# A nanobody against a Cocleimonas CvfA/B/C family virulence factor

Target, a CvfA/B/C family virulence factor from Cocleimonas (possibly one domain): MPKIVIIYWRDIPSQVTVQEGRKRAKKLLPARFQEAIDRAAMRAKKIDSDAYLEDWKRTNTKQEGDINELVESVANQIEAEFTDEKLDSIVRNKGLLPENTDQANPGGDA

Starting nanobody, numbered sequentially rather than by an antibody scheme: QVQLQESGGGLVQAGSSLRLACAATGSDAIPDMDGWYRQAPGKQRGMVAIIMESSATEYADSVKGRFTISRDNAKNTVYLQMNSLKPEDTATYYCHAVFVDKDDDGIPGFEYWGQGTQVTVSS

The two are predicted to dock like this:
């Protein structure tokens, strides 16, 4: 069963990889995502190197399908969900979705 | 392996300008974060300016409006333009680069520091 890997800084996605055995398909998200990550890190005052590095994470899920179709489908879903308005809102909340504010390390302003 | 080399330091009078450069070798990648830090005798090393992969910038309050960080990706070089220098700016200046390996399961980070260049501002 293919494995879907999404890389995030806090709650902002950066890239999608889908893996099955030796096969891999990868897609970088549009530049607005890295722009949002950088803005969020600055707002969170997480621009000390250790603080910045600690908030990179990944998620793993499994889903049947062709890996090239899956990577495109997952990337399209992320792009549709993360509108410019939503990204701006997440940036203003220091890279966190509202439901994750209490779960983050209290090193941020929340 | 990535190596960072600073240049452009020196002894100048208050009110003068200097331009520091930090040349990187050993990687073609744009760092996730580049920066300039400084350390005066008896002080901790502190952030002066940061430039992110997207070119977003941040400055220490003490240098806002006087210092400008910029990057030339074709030369793998980061600059610090320092205008209206004050005696309080006297320090060793270090460049700093951070890379994140997003293809590794651990998402490891790598930091590199230059050797430092002395800036001395006399009154």
């Amino acid at each position: 069963m293919p494995k879907i890997v999404i890389i995030y800084w806090r709650d902002i996605p950066s890239q999608v990889t889908v893996q099955e055995g030796r096969k891999r398909a990868k897609k970088l998200l549009p530049a607005r995502f890295q722009e949002a990550i950088d803005r969020a890190a600055m707002r969170a005052k997480k621009i000390d190197s250790d603080a910045y590095l600690e908030d990179w994470k990944r998620t793993n899920t499994k889903q049947e399908g062709d890996i090239n179709e899956l990577v495109e489908s997952v990337a399209n879903q992320i792009e549709a969900e993360f509108t410019d308005e939503k990204l701006d809102s997440i940036v203003r909340n220091k890279g966190l979705l509202p439901e994750n504010t209490d779960q983050a390390n209290p090193g941020g302003d929340a | 392996q990535v190596q960072l080399q600073e240049s452009g330091g020196g002894l100048v009078q208050a009110g003068s300008s200097l331009r520091l450069a930090c040349a990187a070798t050993g990687s073609d990648a744009i760092p996730d974060m580049d920066g300039w830090y400084r350390q005066a005798p008896g002080k901790q090393r502190g952030m002066v300016a940061i430039i992110m992969e997207s070119s977003a910038t941040e400055y220490a309050d003490s240098v806002k409006g006087r210092f400008t960080i910029s990057r030339d990706n074709a030369k793998n070089t980061v600059y610090l333009q320092m205008n209206s220098l004050k005696p309080e700016d006297t320090a060793t200046y270090y460049c700093h680069a951070v890379f994140v390996d997003k293809d590794d399961d651990g998402i490891p980070g790598f930091e590199y520091w230059g050797q430092g260049t002395q800036v001395t501002v006399s009154s």

All structures and outcomes here come from computational prediction, and none has been measured in an assay.

## The CDR3 and CDR2 loops

Trial 1: What do Val100→Ile and Lys102→Val do in the binder's CDR3?

Prediction: The pair is strongly harmful relative to the starting design, which remains the incumbent. Position 100 still rests against target Trp56, but Val102 keeps only target Ile7, losing lysine's contact with Trp56 and hydrogen bond to Gln34. Valine may be too short and nonpolar for this role.

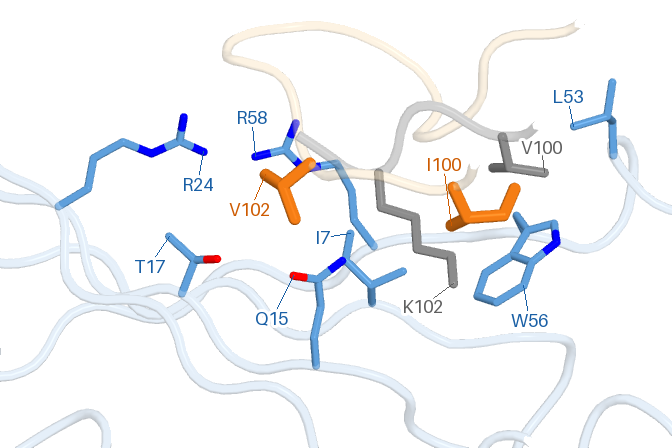
Lys102→Val and Val100→Ile, with old side chains gray, new ones orange, and target residues including Ile7 and Trp56 blue. Here and below, any dashes link polar atoms that lie close in one sampled model; a bond that most other predictions lack is treated as absent in the text.

Trial 2: How does the binder fare with Ala56→Glu, Asp105→Glu and Ile107→Glu?

Prediction: Together they are very harmful. Ala56 originally touches target Met42, Asp105 pairs with target Arg58, and Ile107 lies against target Ile7, Trp56, Lys57 and Arg58. Charge may be unwelcome at the nonpolar contacts, but the variant cannot be placed reliably.

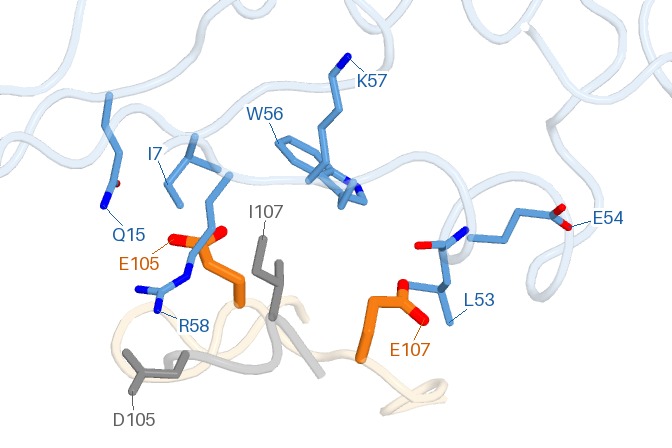
Ile107→Glu and Asp105→Glu, overlaid on the incumbent's pose near target Trp56, Lys57 and Arg58.

Trial 3: What follows from Ser54→His with Ile107→Leu?

Prediction: This combination is harmful. Leu107 keeps the same neighbors, whereas His54 retains the backbone hydrogen bond to target Asp38 but loses serine's side-chain bond, a plausible cause.

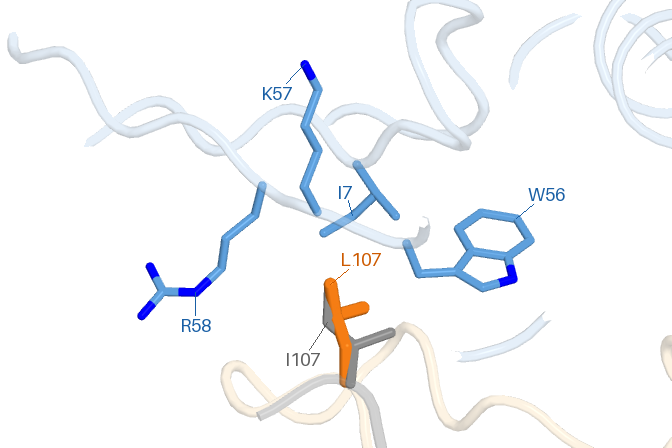
Ile107→Leu beside target Ile7, Trp56, Lys57 and Arg58.

Trial 4: What about Ser54→Asn and His96→Lys?

Prediction: They are severely harmful. The substitutions replace the serine bonded to target Asp38 and a histidine that grazes target Ser49. With no dependable model of the complex, contacts cannot explain the loss.

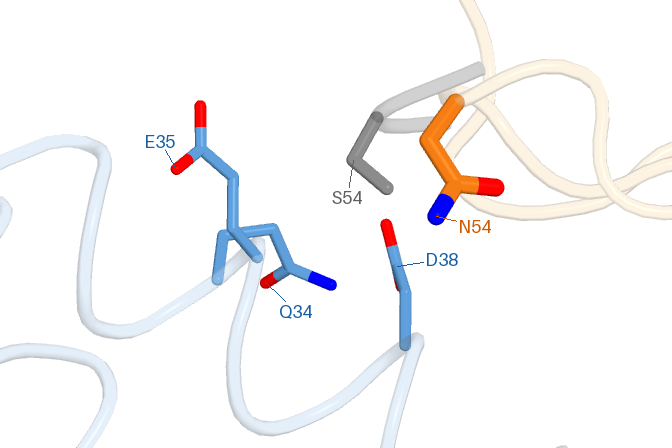
Ser54→Asn near target Gln34, Glu35 and Asp38.

## CDR1 and the polar contacts

Trial 5: How do Met33→Tyr and Glu111→Thr affect the design?

Prediction: The effect is harmful. Met33 touches target Ile47 and Tyr52; tyrosine gains a hydrogen bond to the Ile47 backbone but gives up Tyr52. Thr111 also loses glutamate's hydrogen bond to target Ser49, so either substitution could be responsible.

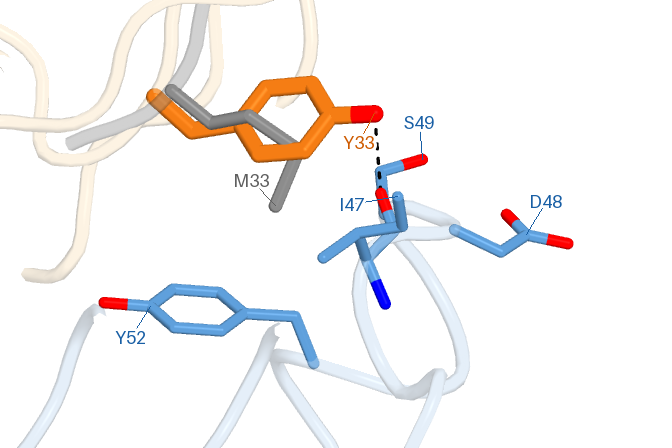
Met33→Tyr near target Ile47, Ser49 and Tyr52.

Trial 6: What happens with Asp32→Glu, Asp103→Gly and Asp105→Tyr?

Prediction: The trio is harmless, though without a gain it is not kept. Glu32 still touches target Tyr52. Salt bridges to target Lys26 and Arg58 disappear, as does a hydrogen bond to Gln15, but a new bridge from binder Asp104 to target Arg24 may compensate.

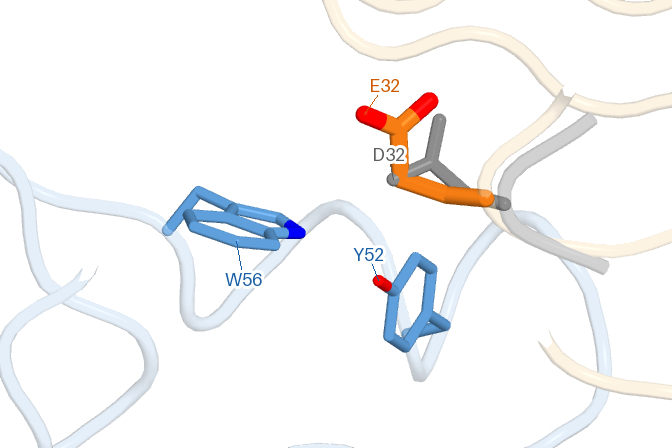
Asp32→Glu beside target Tyr52 and Trp56.

## The target's Asp38 helix and Trp56 strand

Trial 7: Where do Ser54→Gly and Gly109→Ile lead?

Prediction: They prove strongly harmful. Ile109 gains contact with target Leu53, but Gly54 holds target Asp38 through the backbone alone. Losing the serine hydroxyl may again matter, as may restricting a flexible glycine in CDR3.

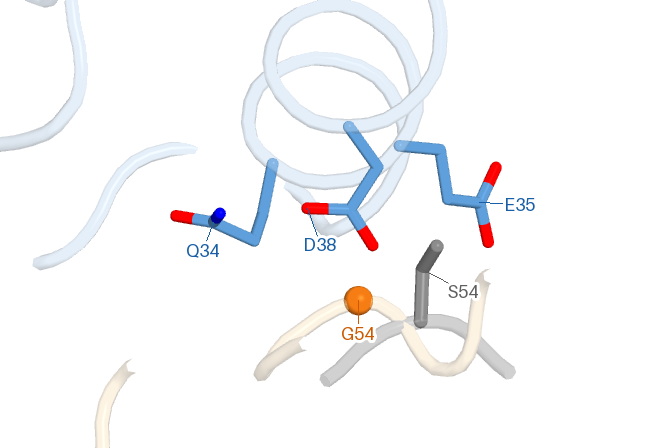
Ser54→Gly beside target Gln34, Glu35 and Asp38.

Trial 8: What is the effect of Asp105→Asn with Ile107→Leu?

Prediction: It is harmless, and the incumbent stays. Asn105 trades the salt bridge with target Arg58 for hydrogen bonds and packing, suggesting that the charge is dispensable. Leu107 keeps target Trp56 and Lys57 while losing Ile7 and Arg58.

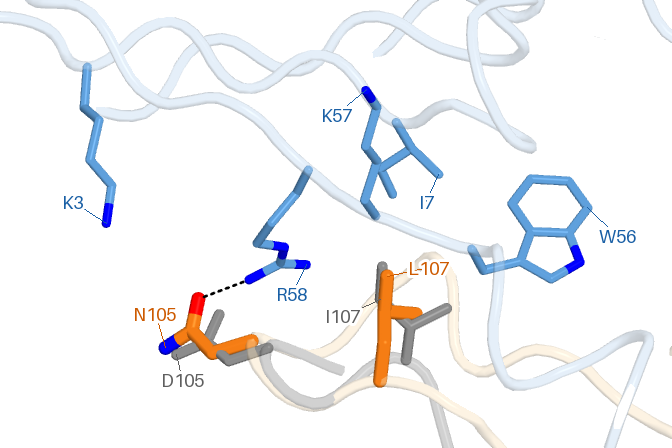
Ile107→Leu and Asp105→Asn along target Trp56, Lys57 and Arg58.

Trial 9: And if Ile107→Leu comes with Lys102→Val?

Prediction: That pairing is very harmful. No trustworthy pose emerges, so the new contacts are unknown. Because Leu107 is tolerated in trial 8, suspicion falls on losing Lys102, which reaches target Ile7, Trp56 and Gln34.

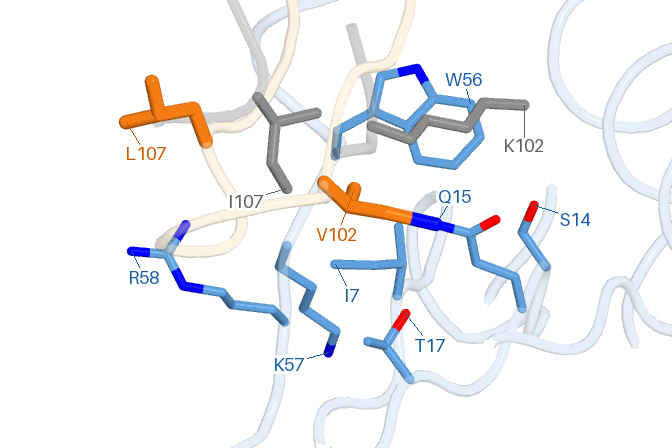
Lys102→Val and Ile107→Leu near target Ile7, Gln15 and Trp56.

Trial 10: What do Ala56→Leu and Gly106→Thr bring?

Prediction: The pair is helpful and enters the incumbent. Where Ala56 reaches only target Met42, leucine also lies against Asp38 and Arg39. Thr106 merely brushes target Arg58, so fuller coverage of the helix is the likelier explanation, although neither substitution is tested alone.

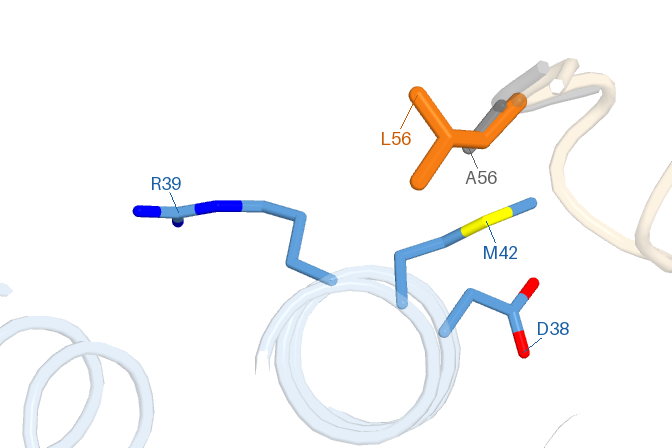
Ala56→Leu against target Asp38, Arg39 and Met42.

Trial 11: How do Glu53→Tyr, Ile107→Leu and Glu111→Asn compare with this incumbent?

Prediction: They are harmless and are not carried forward. Tyr53 still touches target Gln34, while Leu107 loses most of its packing and Asn111 drops the hydrogen bond to target Ser49. Removing negative charges near target Asp38 and Asp50 may offset those losses.

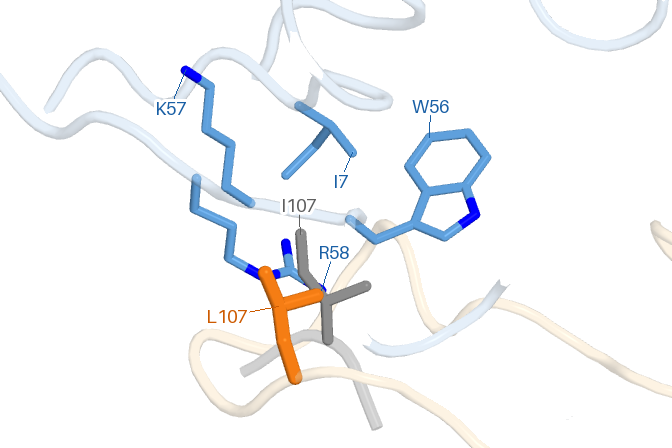
Ile107→Leu near target Ile7, Trp56, Lys57 and Arg58.

## Around target Tyr52 and Trp56

Trial 12: What comes of Val98→Ile, Val100→Met and Thr106→Val?

Prediction: The set is severely harmful. Position 98 still meets target Ser49, Tyr52 and Leu53, position 100 meets target Trp56, and position 106 stays peripheral. These contacts do not explain the result, though larger side chains might crowd a close fit.

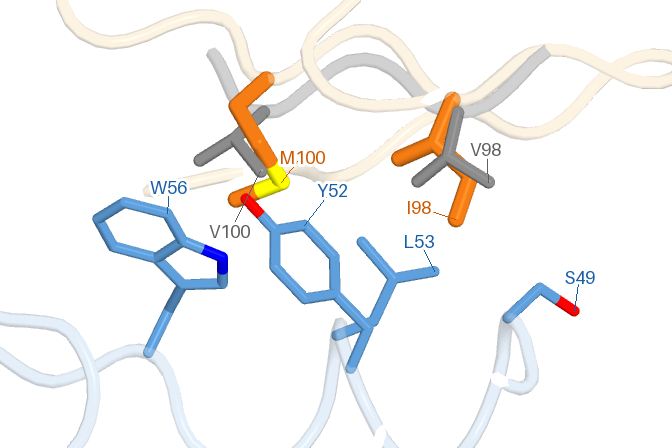
Val98→Ile and Val100→Met facing target Ser49, Tyr52, Leu53 and Trp56.

Trial 13: How does the design respond to Met33→Arg and Val100→Ile?

Prediction: The two are strongly harmful together. Like tyrosine earlier, Arg33 bonds to the backbone of target Ile47 and loses Tyr52. Ile100 spreads onto target Tyr52 and Leu53, which binder Asp32 and Val98 respectively stop touching, so its bulk may displace its neighbors.

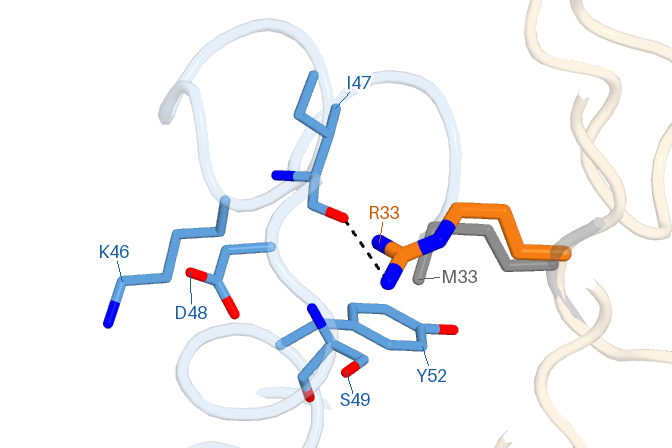
Met33→Arg near target Ile47 and Tyr52.

Trial 14: What results from Asp32→Glu, Lys102→Thr and Thr106→Pro?

Prediction: The outcome is very harmful. The binder shifts, and although Glu32 keeps target Tyr52, Thr102 retains target Ile7 and Gln15 while losing Trp56, Ser14 and Gln34. Shortening Lys102 again looks costly, and proline may also reshape the loop.

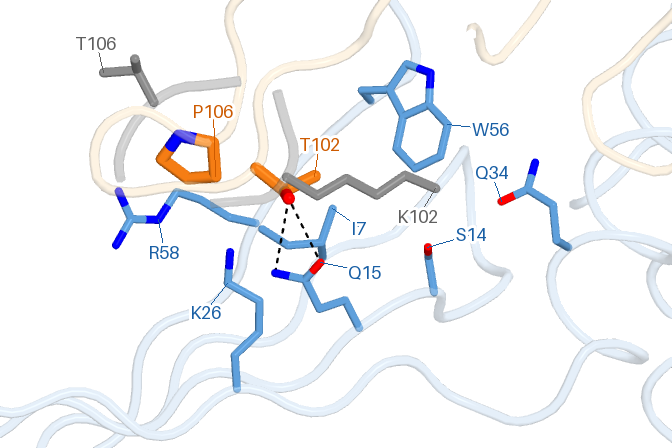
Lys102→Thr and Thr106→Pro near target Ile7, Gln15, Trp56 and Arg58.

## The target's Met42 patch and Lys26 edge

Trial 15: What do Met52→Phe, Glu53→Leu and Glu58→Tyr do in CDR2?

Prediction: They are helpful, and all three join the incumbent. Phe52 keeps target Asp38 and Met42 and exchanges target Tyr52 for Ile47. Binder Leu53 still touches target Gln34 without placing a like charge near Asp38, while Tyr58 sets a ring against target Met42 and Ile47. A less acidic, more hydrophobic surface probably suits this patch.

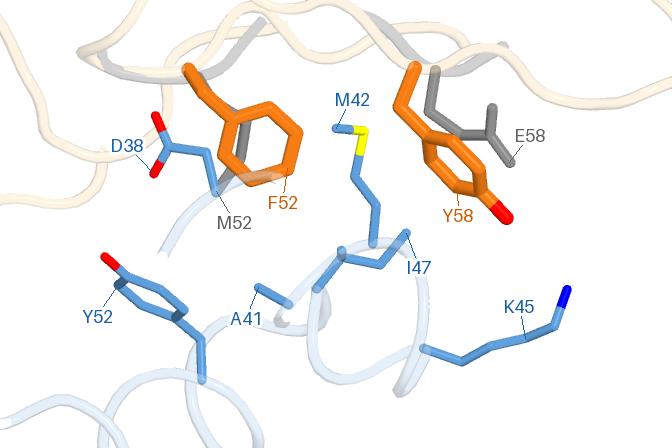
Met52→Phe and Glu58→Tyr beside target Asp38, Met42 and Ile47.

Trial 16: What happens with Asp103→Tyr and Gly109→Pro?

Prediction: The pair is harmful. Tyr103 leans on target Lys26 but forfeits the salt bridge to it and hydrogen bonds to target Gln15 and Arg24. Pro109 adds contact with target Leu53 and Trp56, which apparently does not compensate.

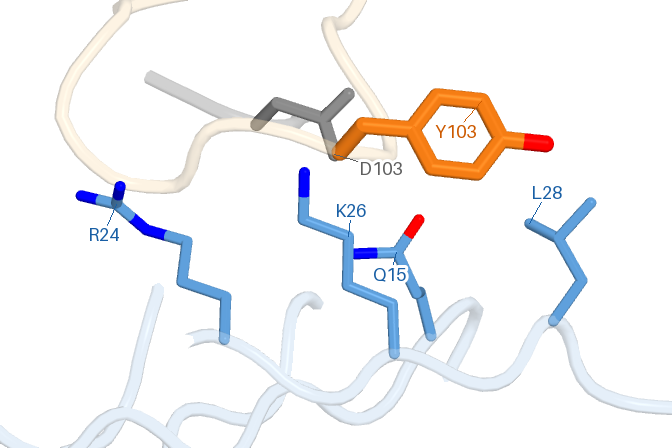
Asp103→Tyr near target Gln15, Arg24 and Lys26.

## The whole interface

The best design comes from trial 15 and is predicted to be far better than the start. It carries Met52→Phe, Glu53→Leu, Ala56→Leu, Glu58→Tyr and Gly106→Thr.

Final sequence: QVQLQESGGGLVQAGSSLRLACAATGSDAIPDMDGWYRQAPGKQRGMVAIIFLSSLTYYADSVKGRFTISRDNAKNTVYLQMNSLKPEDTATYYCHAVFVDKDDDTIPGFEYWGQGTQVTVSS

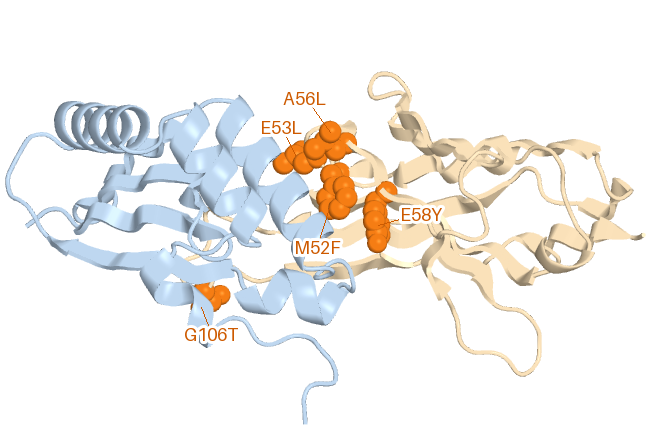
The final complex, with the target pale blue, the binder pale orange and the substituted side chains as orange spheres.

The predictions favor a hydrophobic CDR2 against the target's Gln34–Met42 helix and Ile47: aromatics at binder positions 52 and 58, leucines at 53 and 56, and Ser54 to hydrogen-bond with target Asp38. They also favor keeping Met33 against target Ile47 and Tyr52, compact valines at 98 and 100, the long Lys102 across target Ile7 and Trp56, and an aliphatic residue at 107. Position 105 appears more forgiving.

Designs fare worse when they replace Ser54, Met33 or Gly109, shorten Lys102, enlarge Val100, or put glutamates at 56 and 107. Because every trial combines substitutions, each of these single-position preferences is an inference.